Q: The target is a DUF6685 family protein from Escherichia coli.

Target sequence: MVVPEVQNLISKEDIPHFSCDITDIQGISASKSEMYDIGDIYEFPLLRCPGLVTPVNEEHLRENMQYWELRLHRMRFAEYPWTERKLYWLNEGGSHHFAAARYQACRLGISVPLTGRLSRFHVNMQMVSALCQQWQLFAI

Starting nanobody binder, numbered sequentially: QVQLVESGGGLVQPGGRLRLSCAASGFTSSILSMQWYRQSPGTERELVAAIGMSSSSTDYGDSVKGRFTISRDNAKTTVYLEMNSLKPEDTATYYCSAEAIGGQYWGRGTQVTVSS

In silico complex, binder last:
């Protein structure tokens, strides 16, 4: 008999029409080959791309936002339960321009709405409890 | 505020062609990119095409790739959609959209009907 609880430990919910503000983004998750989980997204652009951040003004914000690799027409986002449900942008390039734009929007107090698809992941806590009671929780 | 006005819709036979136009006015310097979307009754709105405002970069929905072409005239802030080899499943209301600082803007739409 297969143990169905293990097969459904993590589930994914897709939200095709999701909206947020650029300052709601708390991380940038690169593709599978190299994971840069930028936990402090405020400091990332100052350290890695200061020329994209200064001067802080609306024109510079626009220049960063119009960088094609942001792909504003098909953005993807994710929330993970193991990151306290921090909101991530799933980028295919453009991380420096995005982070710089986010910083500028925050400093200027300007709202920059984003739209796209959200993948929300869930952990079945009832299954976790069942596994912990019968098995060692060493594989999760 | 950015304002978008579509034109060029109509009734065509299968295999026909149409050219849609979207004229942008208002604070057009704030536009980051422009898109065409479409929606049929009872379906979700879907991306048809997108174009960047500072480059010639374009993107297309899978169902229209190779048949539709997006382009723009920067002098007039107008975006076009050339639709060739039209099929009945292309029947929809077509909306122009612009991504800008402060949000996304939409036109009222223009109807395209592909029918015998």

A: The structures and binding changes discussed here come from a computational model, and none has been measured.

Q: The first trial changes binder D to I at position 59 and I to S at position 101. What does that do to affinity?

A: It lowers predicted affinity sharply, leaving no reliable pose. In CDR2, D59 touches target W68, hydrogen-bonds to H73 and forms a salt bridge with R74. In CDR3, I101 rests against the target's helical L61 and M65. Losing either the charge or the hydrophobic bulk could be responsible.

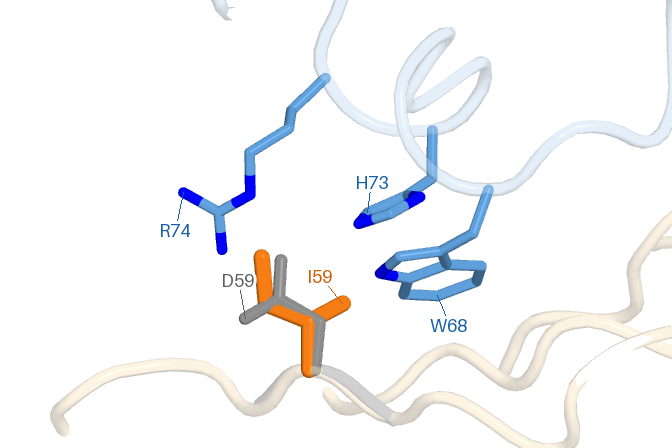
D to I at position 59 is overlaid on the earlier pose near W68, H73 and R74, with the old side chain gray, the new one orange and target residues blue. Each close-up shows one of several predicted models, with close polar atoms joined by dashes; some don't hold up in repeat predictions, and the text doesn't count them.

Q: If the incumbent, the best design so far, acquires L to I at position 32 and G to S at position 103, which way does binding move?

A: Downward, the model predicts. L32 in CDR1 lies against target R62, M65, Q66 and L72, whereas isoleucine keeps only Q66, perhaps because it branches closer to the backbone. In CDR3, G103 grazes target P113, and serine finds no lasting contact. Binder S29 also loses its hydrogen bond to target R62.

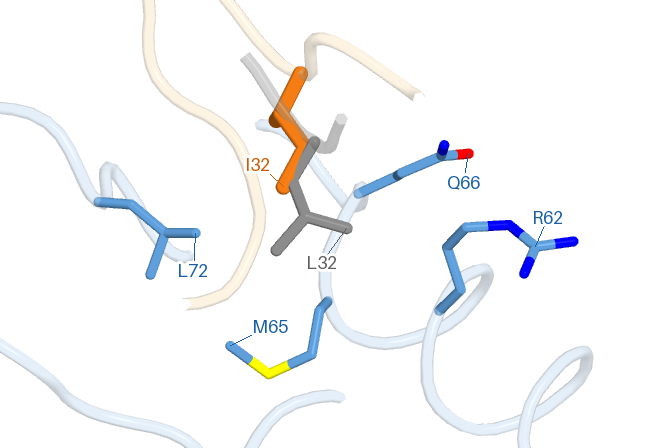
L to I at position 32 is shown with target R62, M65, Q66 and L72.

Q: Should G to D at position 52 with G to R at position 102 count as a gain of binding?

A: No, predicted binding falls steeply, and no pose is convincing. G52 in CDR2 skims target W68, while G102 in CDR3 skims S111 and P113. Either site may lack room for a charged side chain.

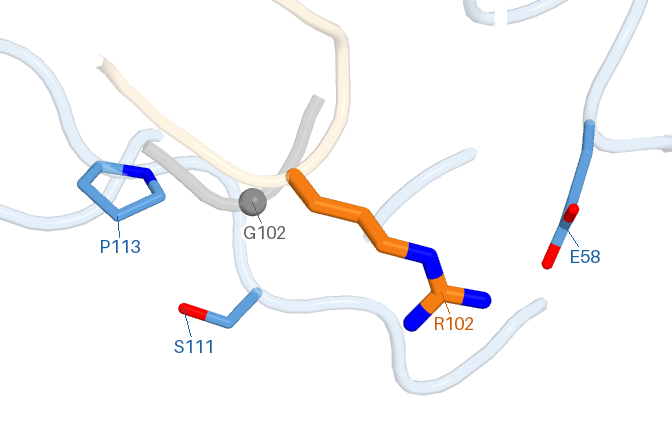
G to R at position 102 is overlaid on the earlier pose near target E58, S111 and P113.

Q: Tell me what L to F at position 32 and A to G at position 50 do to affinity.

A: They lower it greatly in the prediction, with no dependable pose. A rigid ring may not fit leucine's place beside the target helix, and glycine removes the methyl group that A50 in CDR2 sets against target H73.

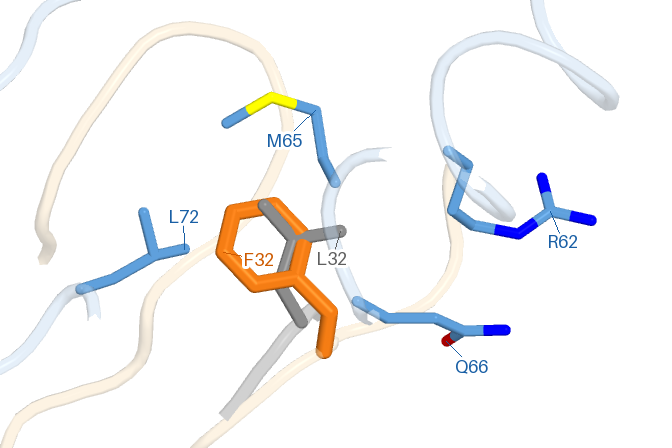
L to F at position 32 is overlaid on the earlier pose near target R62, M65, Q66 and L72.

Q: Suppose the incumbent takes S to Q at position 29 and L to S at position 32. Where does binding go?

A: Far downward, by prediction, and the placement becomes uncertain. S29 in CDR1 makes a backbone hydrogen bond with target R62. Glutamine might disturb that, while a small, polar serine at 32 would give up leucine's hydrophobic contact with target M65 and L72.

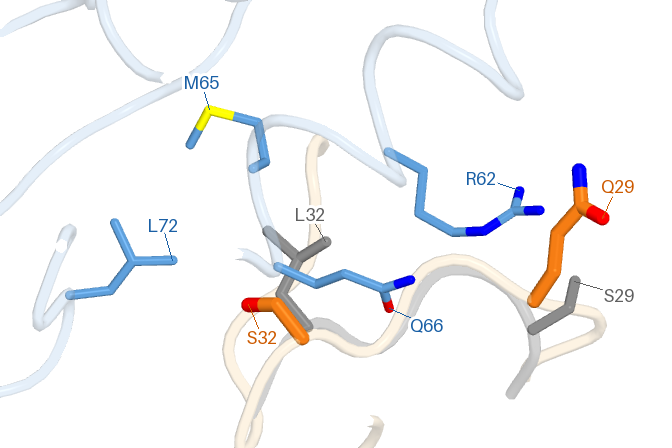
S to Q at position 29 and L to S at position 32 are overlaid on the earlier pose near target R62, M65, Q66 and L72.

Q: Is S to V at position 30 a gain-of-binding substitution?

A: No, the model predicts a large loss and cannot settle on a pose. S30 in CDR1 only brushes target R62, so its contacts do not explain this. Serine may help shape the loop.

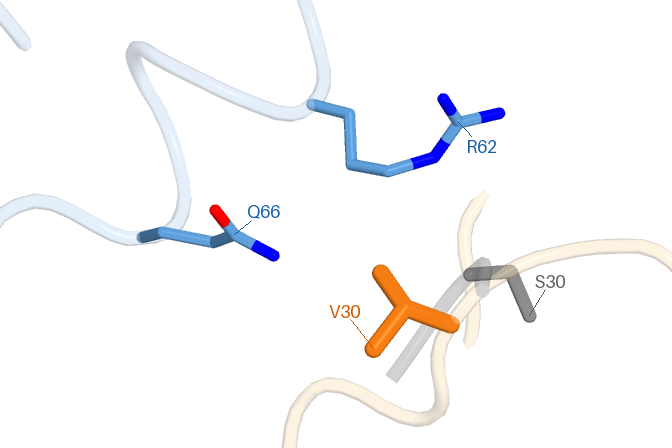
S to V at position 30 is shown with target R62 and Q66.

Q: How does affinity respond to S to D at position 30 plus E to L at position 99?

A: Predicted affinity drops, and the binder docks differently. Aspartate at 30 holds no steady contact, even though serine sits near the positive target R62. E99 in CDR3 touches target L72, but leucine meets target L46, P50 and T54 instead. With the whole pose altered, neither substitution can be judged separately.

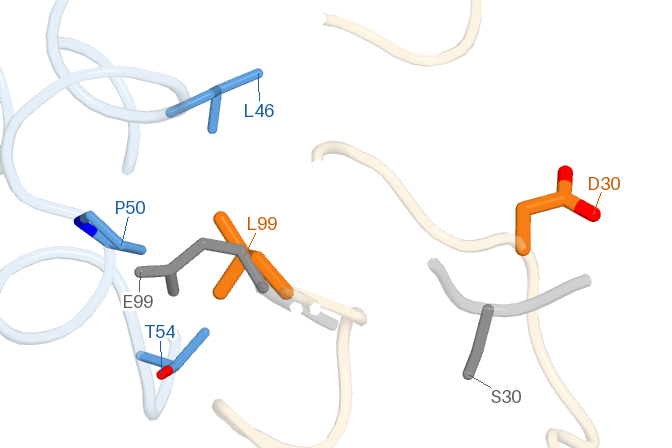
S to D at position 30 and E to L at position 99 are shown with target L46, P50 and T54, the old binder overlaid on the new pose.

Q: With S to T at position 54 and I to A at position 101, which direction would binding take?

A: Steeply downward, most likely, with no trustworthy pose predicted. S54 in CDR2 touches target Q66, and threonine adds a methyl group there. Alanine at 101 is probably too short to cover target L61 and M65, though the pairing leaves the cause open.

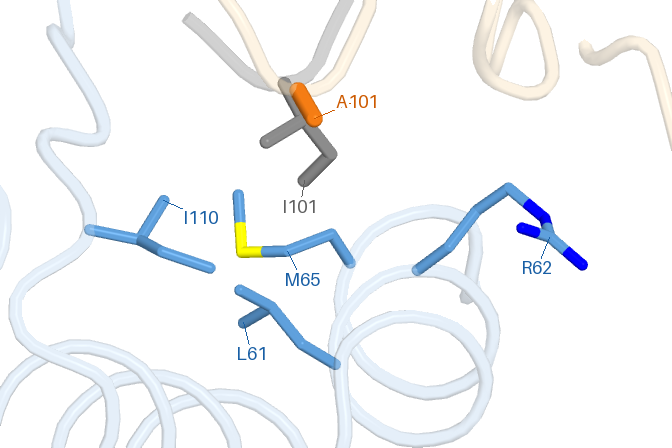
I to A at position 101 is overlaid on the earlier pose near target L61, R62, M65 and I110.

Q: Does S to Y at position 30 with L to F at position 32 gain binding?

A: No, it loses heavily in the model and has no clear pose. Two aromatic rings may crowd CDR1 where serine and leucine face target R62. Phenylalanine at 32 has not been tried alone, so its share is unknown.

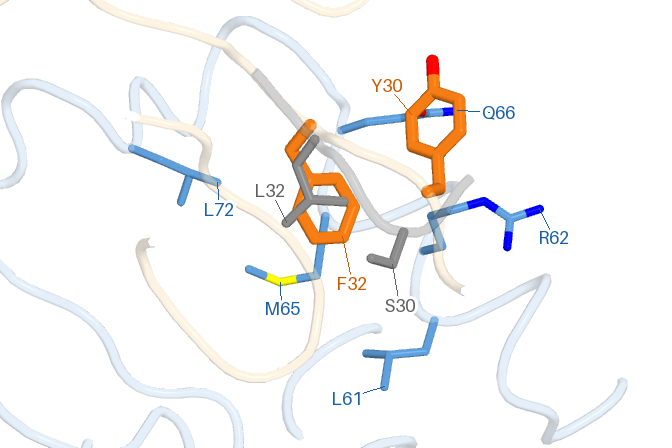
S to Y at position 30 and L to F at position 32 are overlaid on the earlier pose near target L61, R62, M65, Q66 and L72.

Q: What do S to N at position 54 and S to D at position 57 do to affinity?

A: They raise predicted affinity, and this variant becomes the incumbent. Position 54 lets go of target Q66, while 57, also in CDR2, moves from target W68 to H73. Aspartate may suit that loop, with its histidine and neighboring R74, but neither substitution is isolated.

The pose shifts too. Binder S30, S33 and Y37 gain contact with target R62, L72 and H17, respectively. Binder L32 leaves target R62 and Q66, and S29 loses its bond to R62.

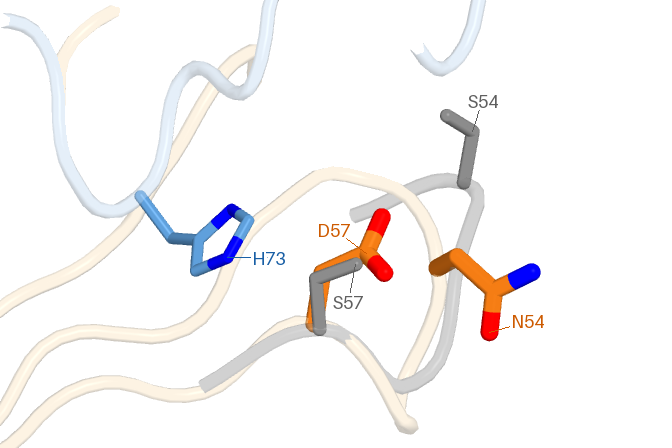
S to N at position 54 and S to D at position 57 are shown with target H73, the old binder overlaid on the new pose.

Q: If this incumbent acquires I to L at position 101 and Q to L at position 104, where does binding move?

A: Downward, according to the model. I101 now lies against target E58, L61 and R62, and leucine keeps these while adding V112. In CDR3, leucine at 104 retains target P113 and reaches T115, but cannot make glutamine's hydrogen bond to target S19. Binder E99 gains a bond to the backbone of target T115, while binder M53 loses target L72.

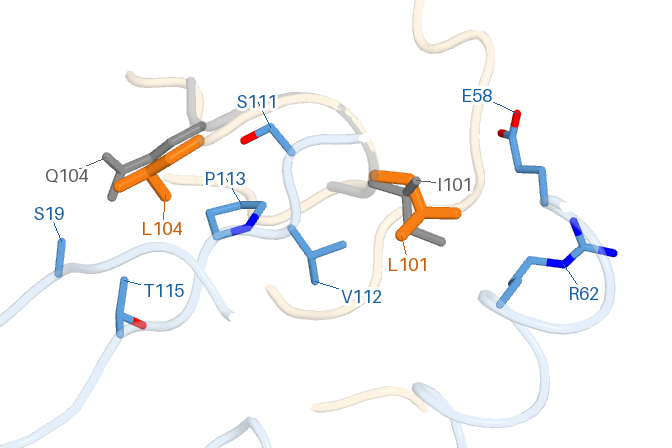
I to L at position 101 and Q to L at position 104 are shown with target S19, E58, R62, S111, V112, P113 and T115.

Q: Should S to M at position 29 be considered a gain?

A: No, it brings a large predicted loss and an unresolved pose. In the incumbent, S29 hydrogen-bonds to target E58. Methionine is longer and has no hydroxyl, which plausibly costs that link to the helix.

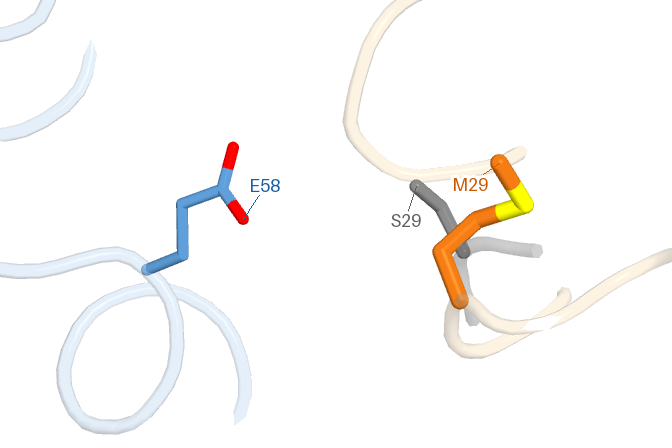
S to M at position 29 is shown with target E58.

Q: Tell me what I to L at position 101 does by itself.

A: It lowers predicted affinity. Leucine again adds target V112 to E58, L61 and R62, but binder S33 and M53 both lose target L72. A local gain seems to come at the expense of the hold on that loop.

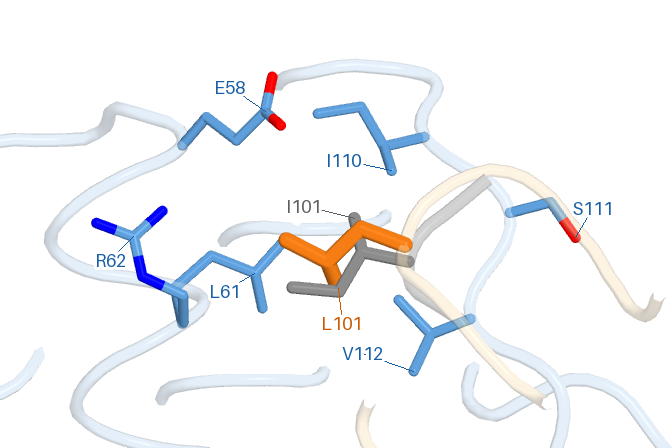
I to L at position 101 is shown with target E58, L61, R62, I110, S111 and V112.

Q: And if the incumbent takes S to L at position 33 together with I to L at position 101?

A: Binding is expected to move upward, and both substitutions carry forward. S33 in CDR1 touches target L72, whereas leucine spans L72 and H73. L101 keeps isoleucine's helix contacts, and binder D59 gains target H73. Binder Y37 and R45 release target H17, and M53 releases L72.

Since L101 alone is unfavorable, L33 makes the difference in this pair, probably by covering the target loop with more hydrophobic surface.

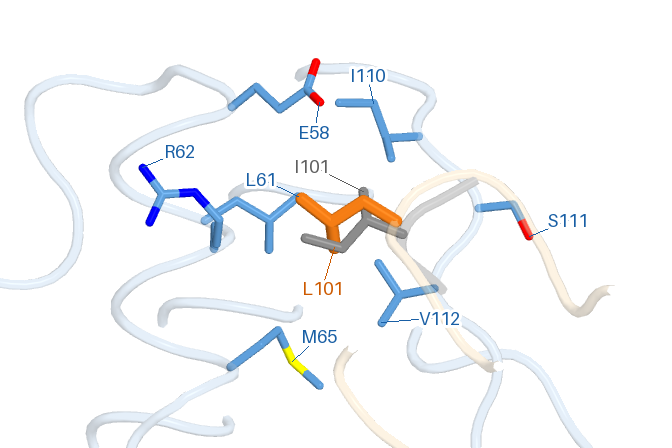
I to L at position 101 is shown with target E58, L61, R62, M65, I110, S111 and V112.

Q: Is G to Y at position 52 with L to V at position 101 a gain-of-binding variant?

A: No, computed binding falls a long way, without a credible pose. G52 now lies just within reach of target H73, where tyrosine may be too bulky. Valine may be too short to match leucine's reach across target E58, L61 and R62.

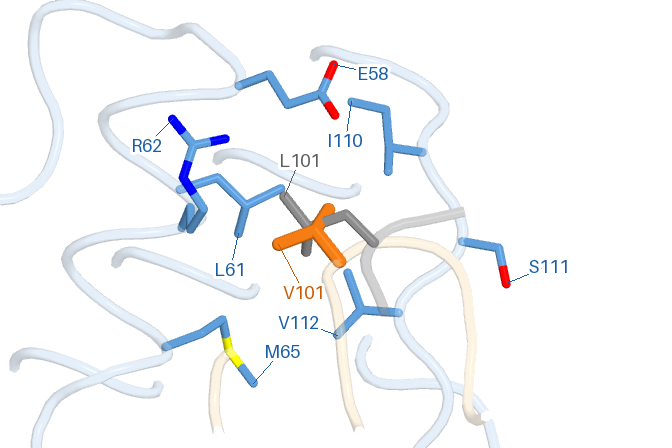
L to V at position 101 is shown with target E58, L61, R62, M65, I110, S111 and V112.

Q: What does A to Q at position 50 do to affinity?

A: It lowers predicted affinity severely, and the docking becomes unreliable. Alanine sits directly against target H73, so a longer, polar side chain probably does not fit.

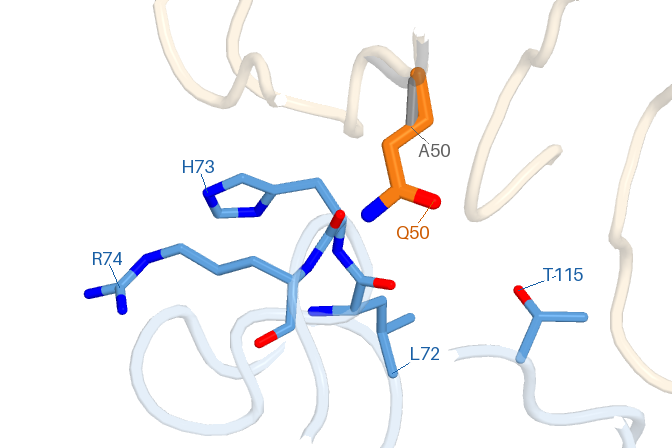
A to Q at position 50 is overlaid on the earlier pose near target L72, H73, R74 and T115.

Q: Which way would binding move with D to W at position 57 and G to Y at position 103?

A: Far downward in the prediction, with no well-defined pose. D57 contacts target H73, and G103 lightly meets target S111 and P113. Large rings could crowd either site, and tryptophan also removes a negative charge near target R74.

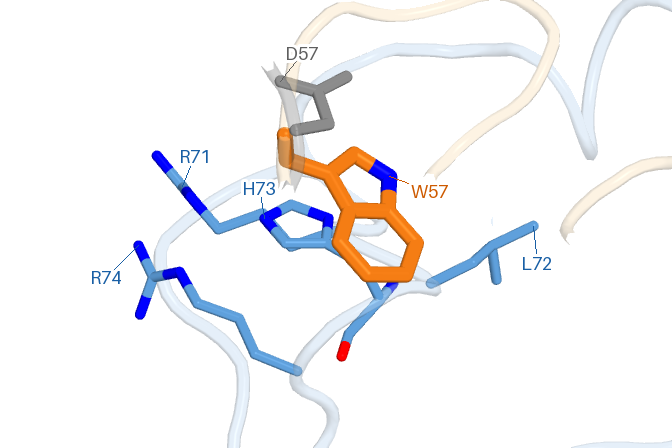
D to W at position 57 is overlaid on the earlier pose near target R71, L72, H73 and R74.

Q: Should E to I at position 99 be considered a gain?

A: Yes, it gains predicted binding and becomes the incumbent. E99 touches target P113 and hydrogen-bonds to T115. Isoleucine keeps only P113, and binder L32 loses target L72, so the contacts do not explain the gain. Removing a partly buried charge may outweigh the lost bond. The earlier leucine here came with another substitution and a different pose, so it is no direct comparison.

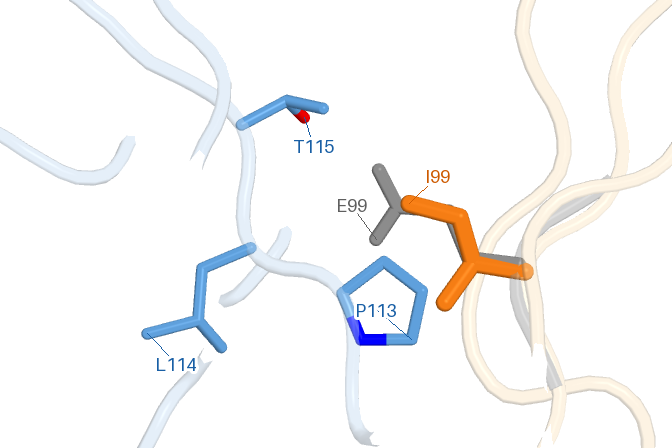
E to I at position 99 is shown with target P113, L114 and T115.

Q: Which design is best overall?

A: This incumbent, carrying L33, N54, D57, I99 and L101. It is predicted to bind far better than the start, with a confidently modelled interface.

Its sequence is: QVQLVESGGGLVQPGGRLRLSCAASGFTSSILLMQWYRQSPGTERELVAAIGMNSSDTDYGDSVKGRFTISRDNAKTTVYLEMNSLKPEDTATYYCSAIALGGQYWGRGTQVTVSS

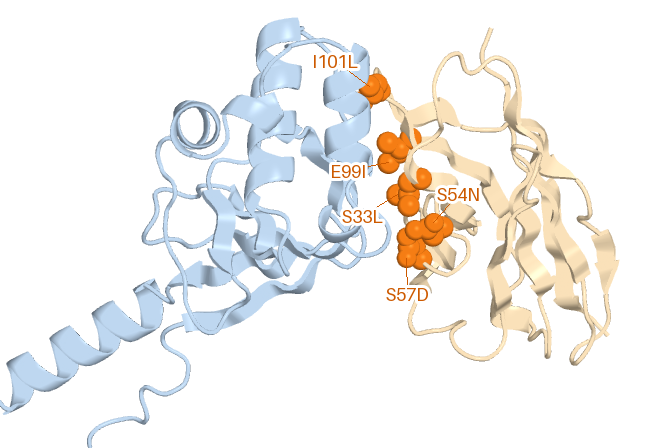
The final complex shows the target in pale blue, the binder in pale orange and the side chains that differ from the start as orange spheres.

Q: What does this target want from a binder?

A: The predictions favor close coverage of its L72 to R74 loop, using leucine at binder position 33, a small alanine at 50, and aspartates at 57 and 59. Against the target helix they favor aliphatic side chains, with binder L32 on M65 and L101 on E58, L61 and R62, while binder M53 meets Q66. Leucine at 101 is supported only alongside L33.

Along the target strand, the model prefers isoleucine to glutamate at binder position 99, which joins binder Q104 against P113. Polar links complete the interface: binder Q35 bonds to target T115, framework D62 forms a salt bridge with target R117, and binder G102 pairs backbone to backbone with target S111.

The predictions argue against methionine at 29, valine at 30 and glutamine at 50. Less certainly, since these substitutions come in pairs, they discourage replacing L32, shortening 101, or adding side chains to the glycines at 52, 102 and 103.